Biochemist: The target is the GntR-type helix-turn-helix domain of YhdI, an uncharacterized transcriptional regulator from Bacillus subtilis: TPLYEQLYTFFKQEISHARITKGTRLPSKRRLSSLLDVSTATIERAYEQLTAEGYVKSKPKIGWFAAEV

The starting design is an antibody Fv: VH: EVQLVESGGGLVQPGGSLRLSCAASGFPFSFAYMNWVRQAPGKGLEWVGEIRLKTNSYTTHYAESVKGRFTISRDDSKNSLYLQMNSLKTEDTAVYYCARAFKFESGDDYYLDLFDPWGQGTTVTVSS VL: DIVMTQTPLSLSVTPGQPASISCKSSQSLVKGGGITYLNWVLQKPGQSPQRLIYEVSRRASGVPDRFSGSGSGTDFTLKISRVEAEDVGVYYCMQVLTYYTFGQGTKLEIK

A model of the two together, with the target as the first chain:
């Protein structure tokens, strides 16, 4: 399974089942990239898709946050 | 659904050895720090140890009560966590839980620590 | 090691009444950036432990708003505004700053 799909599926499941609750700040792209050995572009793509689908909200210069679904 | 299932518990004599397993499903196992926590009969929770990620070279850390006797390992290809227990003592009698932790530091203001879920536990009894 | 001390160790509460559990750490749980590394865990009778509150005051999934956490530094409190029968169990505070340490637990019973 491609790493992008693993990241997307993970966050989608954790947010939709409210294990990551509304308003929780998600890791920065740089931090998650270092922790998981995944390119920041891959993480950005996953975060952007989650945002487009309403699972995540971006707050400029602050970060990425779990949304209510 | 996210699940953690422990196995390998049983009756063992003092000085013996036992290996516990924890099968994970429903999430990318390789993203999570994994932990063992135990609970002696009628007692509270006691953290046993942690194993980190491949990017951390799978480093481990243990409570003093088990250091040198217990070894935590993981196999990310099998979504499995293990606890090798050697030189067992009667005070090691407990229900053993595995637990998932996501520990993310932003470096600045925020730190996410999701210490859940927990498995159902497997019982280890150390008795002569 | 960080020692976590809970009081009381046992609590008997009439349904509908409030409950309060105190947790004190032997050293500050605040890290750079102001984040406080204190969680609460609930173990209901016959069940595995489950996350209740993280980061002092953030409720886990499915936790009713009658549960609230507060505190700073070394002193923390879990409050239940109106205790219900389903709240029975053992409540543990848990530091998550340097690995993990649990308090002794507080057993909540209905009377």
């Amino acid at each position: 399974t491609p790493l992008y799909e693993q990241l997307y599926t993970f966050f989608k499941q954790e947010i939709s089942h409210a294990r990551i609750t509304k308003g929780t700040r998600l890791p920065s792209k740089r931090r998650l990239s270092s922790l998981l050995d995944v390119s920041t572009a891959t993480i950005e793509r996953a975060y952007e898709q989650l945002t487009a689908e309403g699972y995540v909200k971006s707050k400029p210069k602050i970060g990425w946050f779990a949304a209510e679904v | 659904e996210v699940q953690l299932v422990e196995s390998g518990g049983g009756l063992v004599q003092p000085g013996g050895s036992l290996r516990l397993s924890c099968a994970a499903s429903g999430f990318p196992f390789s993203f999570a720090y994994m932990n063992w926590v135990r609970q002696a009969p009628g007692k509270g929770l006691e953290w046993v140890g942690e194993i980190r990620l491949k990017t951390n070279s799978y480093t481990t850390h243990y409570a003093e009560s088990v250091k040198g006797r217990f070894t935590i390992s993981r196999d990310d290809s099998k979504n499995s966590l293990y606890l090798q227990m050697n030189s067992l003592k009667t005070e090691d009698t407990a229900v053993y839980y595995c637990a998932r932790a996501f520990k993310f530091e932003s470096g600045d203001d925020y730190y996410l620590d999701l210490f859940d879920p927990w498995g159902q536990g497997t019982t280890v009894t150390v008795s002569s | 090691d960080i020692v976590m001390t809970q009081t009381p160790l046992s609590l008997s509460v009439t349904p509908g009444q409030p409950a309060s559990i105190s947790c004190k750490s032997s050293q500050s749980l605040v890290k750079g950036g102001g984040i406080t590394y204190l969680n609460w865990v609930l173990q209901k009778p016959g069940q595995s432990p489950q996350r209740l509150i993280y980061e002092v005051s953030r409720r886990a999934s499915g936790v009713p708003d009658r549960f609230s956490g507060s505190g700073s530094g070394t002193d923390f409190t879990l409050k239940i505004s109106r205790v219900e029968a389903e709240d029975v169990g053992v409540y543990y505070c848990m530091q998550v700053l340097t690995y993990y340490t649990f308090g002794q637990g507080t057993k909540l019973e209905i009377k």

How does it sit?

Structural biologist: Every structure and binding outcome here comes from computed models of the complex, with nothing measured. I mark binder residues HC or LC, for heavy or light chain, and leave target residues unprefixed. Numbering is sequential along each chain, not an antibody scheme.

HC F31 lies against the target's helical residues Q6, L7, F10 and L36. In CDR-H3, HC F102 meets F10, and HC F104 covers P27, L32 and L35. Salt bridges join HC R100 to E14 and HC E105 to R31, while the light chain hydrogen-bonds along the stretch from H17 to T24. Each trial is compared with the working design, the best so far.

Biochemist: Before I put HC D116->G on the order sheet, is it expected to hurt binding?

Structural biologist: That CDR-H3 aspartate only grazes R19. The substitution is actually predicted to help, so it enters the working design. Glycine makes no lasting contact and HC F31 loses F10, so the contacts don't explain the gain.

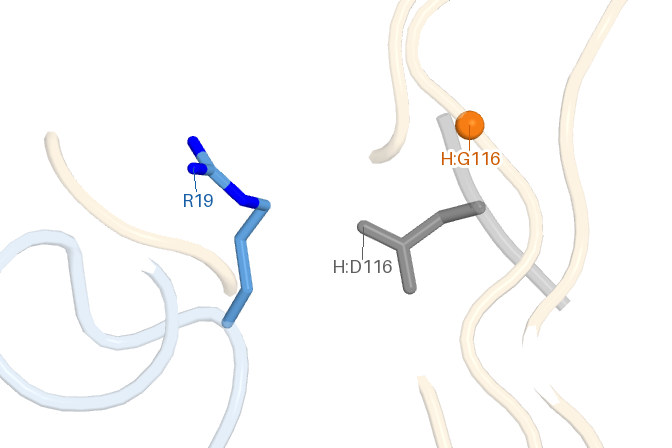
HC D116->G near target R19, with the old side chain gray, the new one orange and target residues blue. Throughout, dashed lines are the polar contacts of just the one model drawn; the text goes by what most predictions agree on, which may be fewer bonds.

Biochemist: Is HC L114->R neutral as far as binding goes?

Structural biologist: This CDR-H3 leucine rests against I20. The change is predicted to be highly detrimental, and leucine stays. No reliable pose emerges, but a long cationic side chain may fit poorly beside hydrophobic I20 and positive R19.

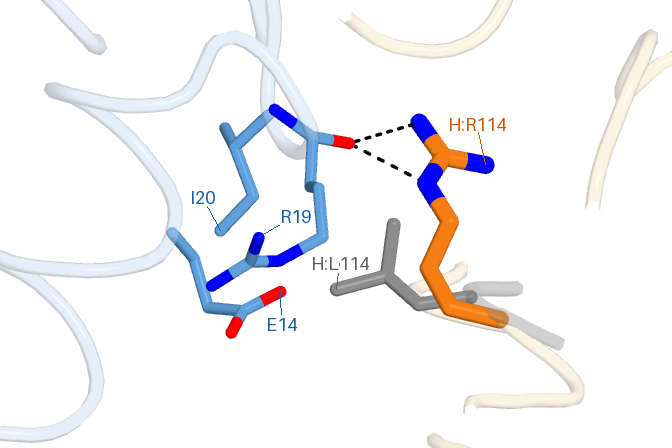
HC L114->R with target E14, R19 and I20.

Biochemist: What's the binding verdict on HC D113->G?

Structural biologist: This CDR-H3 aspartate has no persistent target contact. The verdict is unfavorable, with much weaker predicted binding, so it stays too. The complex cannot be placed with confidence. Perhaps the aspartate supports a loop shape that flexible glycine cannot hold.

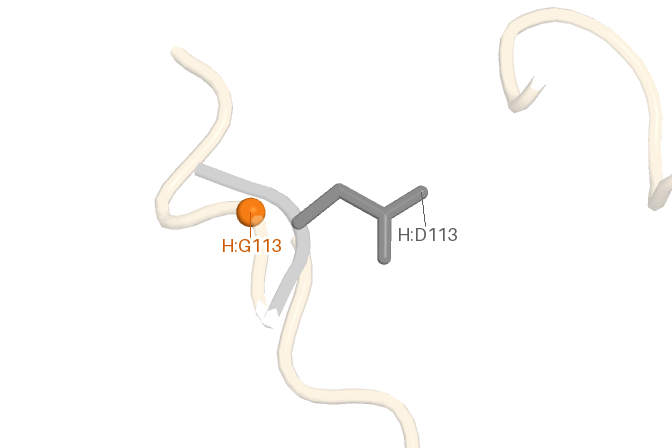
HC D113->G, with no target residue near enough to draw.

Biochemist: Would you label HC S30->H/HC F115->I/LC I35->T a gain, a loss or neutral?

Structural biologist: These sit in CDR-H1, CDR-H3 and CDR-L1, and none steadily engages the target. Probably a loss, by prediction, so the working design stands. The histidine brushes Q6, while light-chain hydrogen bonds to R19 and T21 disappear. Those losses may outweigh a new backbone bond to S28, but no single substitution can be blamed.

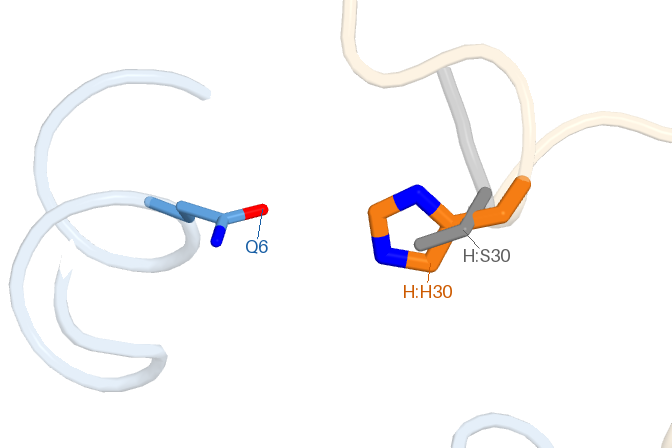
HC S30->H with target Q6.

Biochemist: Characterise the effect of HC Y33->S/HC F102->W/HC F104->M/HC E105->Q.

Structural biologist: HC Y33 skims L35, HC F102 meets F10, HC F104 contacts F10, P27, L32 and L35, and HC E105 pairs with R31. Predicted binding suffers badly, and the set is dropped. There is no trustworthy pose to inspect. Changing three aromatics while removing a salt-bridging charge plausibly disrupts both shape and charge matching.

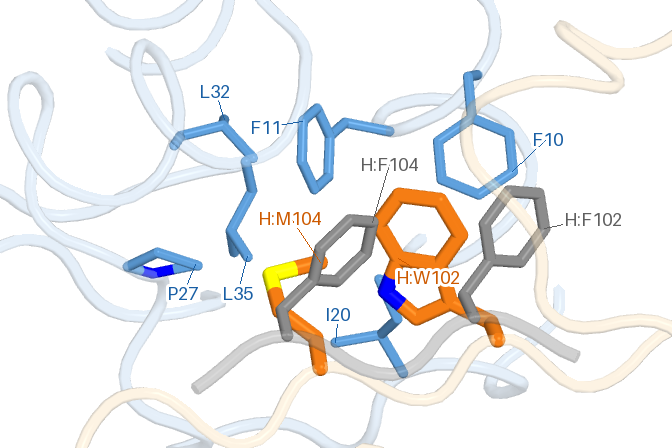
HC F104->M and HC F102->W with target F10, F11, I20, P27, L32 and L35.

Biochemist: Before I order HC F104->L/HC G107->D/HC Y111->W, does it hurt binding?

Structural biologist: All are in CDR-H3. HC F104 fills that same hydrophobic patch, HC G107 grazes R31, and HC Y111 has no regular partner. Yes, modelled binding suffers, so none is kept. The aspartate gains salt bridges to R30 and R31 and a hydrogen bond to S28, but leucine reaches only F11 and P27, and tryptophan finds nothing. Reduced hydrophobic coverage and lost light-chain contacts may cost more than the charge pairs return.

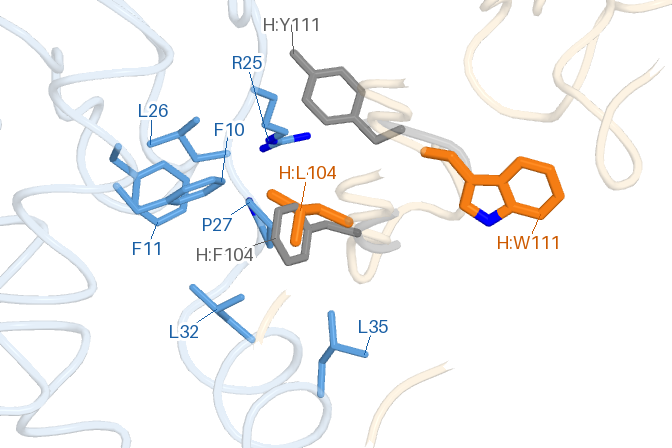
HC F104->L and HC Y111->W with target residues including F10, F11, P27, L32 and L35.

Biochemist: Is HC R52->Q/HC N56->L/HC S106->T/HC L114->G a neutral change?

Structural biologist: In CDR-H2, HC R52 has no stable contact and HC N56 skims L35. HC S106 brushes R25 and R31, and HC L114 meets I20. Yes, it is predicted to be about neutral, and it isn't adopted. The pose shifts, the new leucine settles on L35, and the E14 salt bridge goes. HC Y111 takes over I20, which may compensate for the side chain removed at HC 114.

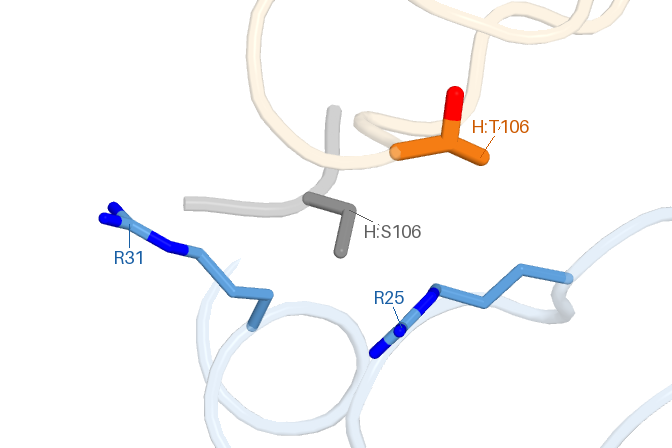
HC S106->T with target R25 and R31.

Biochemist: What's the verdict on HC A32->L/HC K103->L/HC F115->I/LC I35->K?

Structural biologist: Only HC K103, in CDR-H3, reaches the target, just grazing L35. The verdict is favorable, with much stronger predicted binding, and all four join the working design. HC L32, in CDR-H1, now lies against F10, and HC L103 against P27, R31 and L35. HC I115 brushes E14 and R19, while LC K35 has no steady partner.

The pose shifts too, moving HC F104 to I20 and T24 and returning HC F31 to F10. The leucines plausibly cover the nonpolar surface better, and removing a lysine near R31 may ease repulsion, though the trial isolates neither effect.

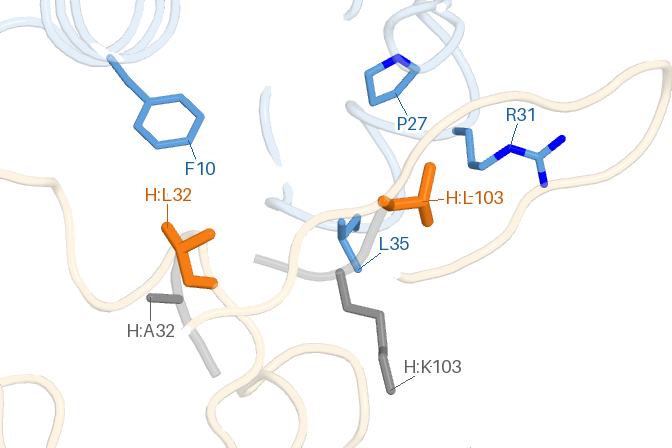
HC K103->L and HC A32->L with target F10, P27, R31 and L35.

Biochemist: Label HC S30->H alone: gain, loss or neutral?

Structural biologist: The serine still makes no sustained contact. Neutral, as computed, so the working design is unchanged. Histidine hydrogen-bonds to Q6, but a bond at the rim may do little more than replace one to water.

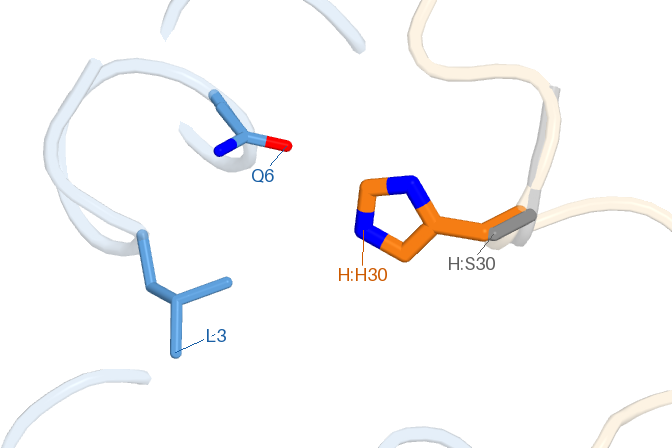
HC S30->H with target L3 and Q6.

Biochemist: How would you characterise HC F104->L/LC R58->Y/LC S61->W?

Structural biologist: HC F104 rests on I20 and T24. In CDR-L2, LC R58 skims G23 and LC S61 meets K22. The effect is unfavorable: predicted binding falls, and the set is discarded. Leucine keeps only T24, tyrosine finds no partner, and tryptophan lies against H17. The smaller side chain at HC 104 may cover the target loop less well, though the light-chain changes could also matter.

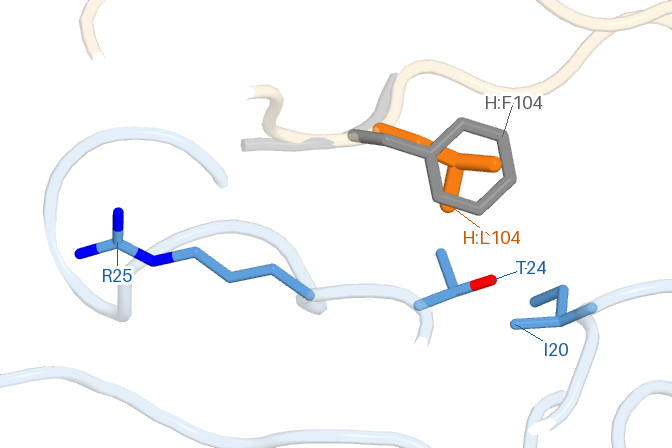
HC F104->L with target I20, T24 and R25.

Biochemist: Before HC F27->S goes on the order sheet, does it hurt?

Structural biologist: This CDR-H1 phenylalanine makes only glancing contact with Q13. Yes, binding is expected to suffer, so it stays. Serine hydrogen-bonds to Q13, but the backbone bond from HC G107 to R25 is lost. The ring may be bracing the antibody's own loops.

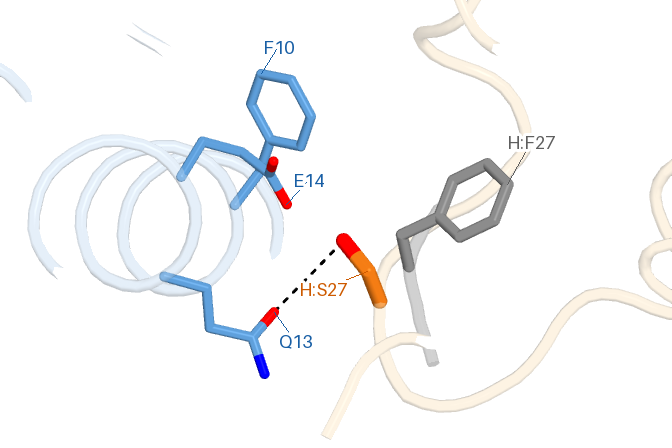
HC F27->S with target F10, Q13 and E14.

Biochemist: Is HC S30->H/HC R52->E/LC Y99->H neutral for binding?

Structural biologist: None of the three, including LC Y99 in CDR-L3, holds a target contact. The set is predicted to be slightly beneficial and is carried forward. HC H30 lightly touches L3, Q6 and L36, and the other two remain unengaged. Since that histidine alone is neutral, the gain may need its companions. Less positive charge might suit this arginine-rich site, but the contacts don't establish that.

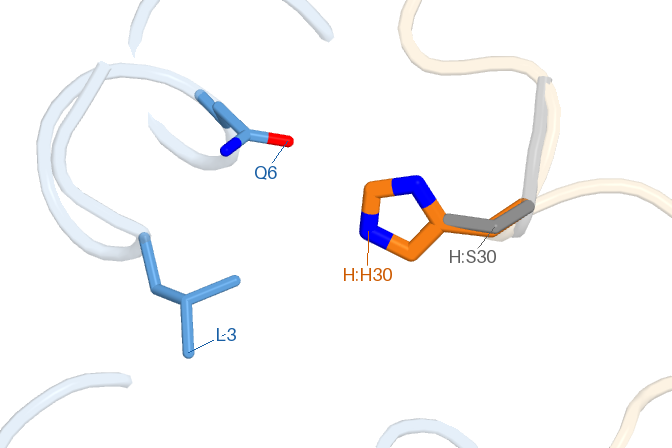
HC S30->H beside target L3 and Q6.

Biochemist: What's the binding verdict on HC T55->V/HC L103->W/HC Y110->W/LC R58->E?

Structural biologist: HC T55, in CDR-H2, hydrogen-bonds to the L35 backbone. HC L103 contacts P27, R31 and L35, HC Y110 leans on R31, and LC R58 grazes G23. Unfavorable: predicted binding is weaker, and the working design stands. Valine, lacking a hydroxyl, loses that bond and meets D37. HC W103 lies on L35 and L36, HC W110 on R31 and L35, and the glutamate has no partner. HC F31 loses Q6 and F10, suggesting that the bulky rings crowd the site.

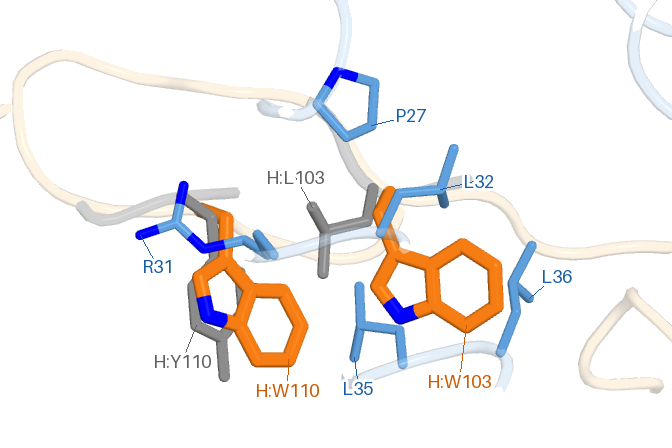
HC L103->W and HC Y110->W with target P27, R31, L32, L35 and L36.

Biochemist: Characterise the effect of HC G26->Q/HC F102->Y/HC F104->I/LC Y54->L.

Structural biologist: The HC G26 backbone bonds to Q13. HC F102 sits against F10, F11 and P27, and HC F104 against I20 and T24. Framework residue LC Y54 covers T21 and bonds to the K22 backbone. Predicted binding suffers greatly, so none is retained. Both hydrogen bonds vanish, although isoleucine keeps I20 and T24. HC Y102 leaves F11 and P27 and bonds to E14. Its hydroxyl may draw the ring out of a nonpolar seat, but the four effects can't be separated.

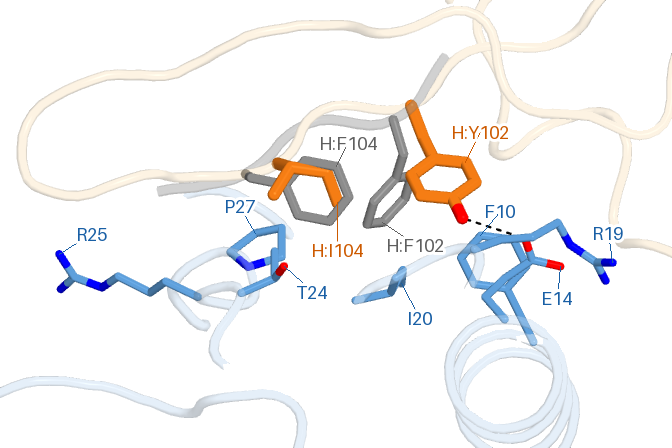
HC F102->Y and HC F104->I with target residues including F10, E14, I20, T24 and P27.

Biochemist: Which design comes out best overall?

Structural biologist: The one carrying HC S30->H/HC A32->L/HC R52->E/HC K103->L/HC F115->I/HC D116->G/LC I35->K/LC Y99->H. It is predicted to bind far better than the start, with a confidently modelled interface: VH: EVQLVESGGGLVQPGGSLRLSCAASGFPFHFLYMNWVRQAPGKGLEWVGEIELKTNSYTTHYAESVKGRFTISRDDSKNSLYLQMNSLKTEDTAVYYCARAFLFESGDDYYLDLIGPWGQGTTVTVSS VL: DIVMTQTPLSLSVTPGQPASISCKSSQSLVKGGGKTYLNWVLQKPGQSPQRLIYEVSRRASGVPDRFSGSGSGTDFTLKISRVEAEDVGVYYCMQVLTHYTFGQGTKLEIK

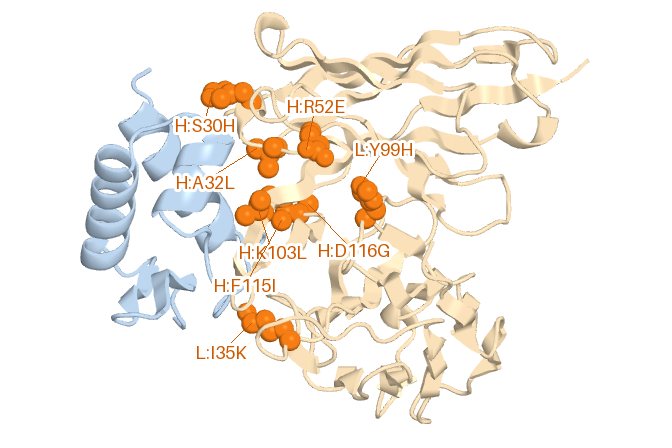
The final complex, with the target pale blue, the binder pale orange and side chains that differ from the start as orange spheres.

Biochemist: So what does this target want from a binder?

Structural biologist: The predictions favor close-fitting hydrophobic coverage of F10, F11, P27, L35 and L36, supplied by phenylalanines at HC 31 and HC 102 and leucines at HC 32 and HC 103. They also favor phenylalanine at HC 104, over I20 and T24: every set replacing it fares worse, though none isolates it. Around that core, the favored design keeps HC R100 paired with E14, HC E105 paired with R31, and HC T55 and LC Y54 hydrogen-bonded to the target backbone.

They argue against arginine at HC 114 and, less certainly, tryptophans crowded around L35. They also favor keeping HC F27 and HC D113, which may support the loops despite having little or no target contact. An added hydrogen bond or salt bridge is no guarantee of better predicted binding, especially when hydrophobic fit is given up for it.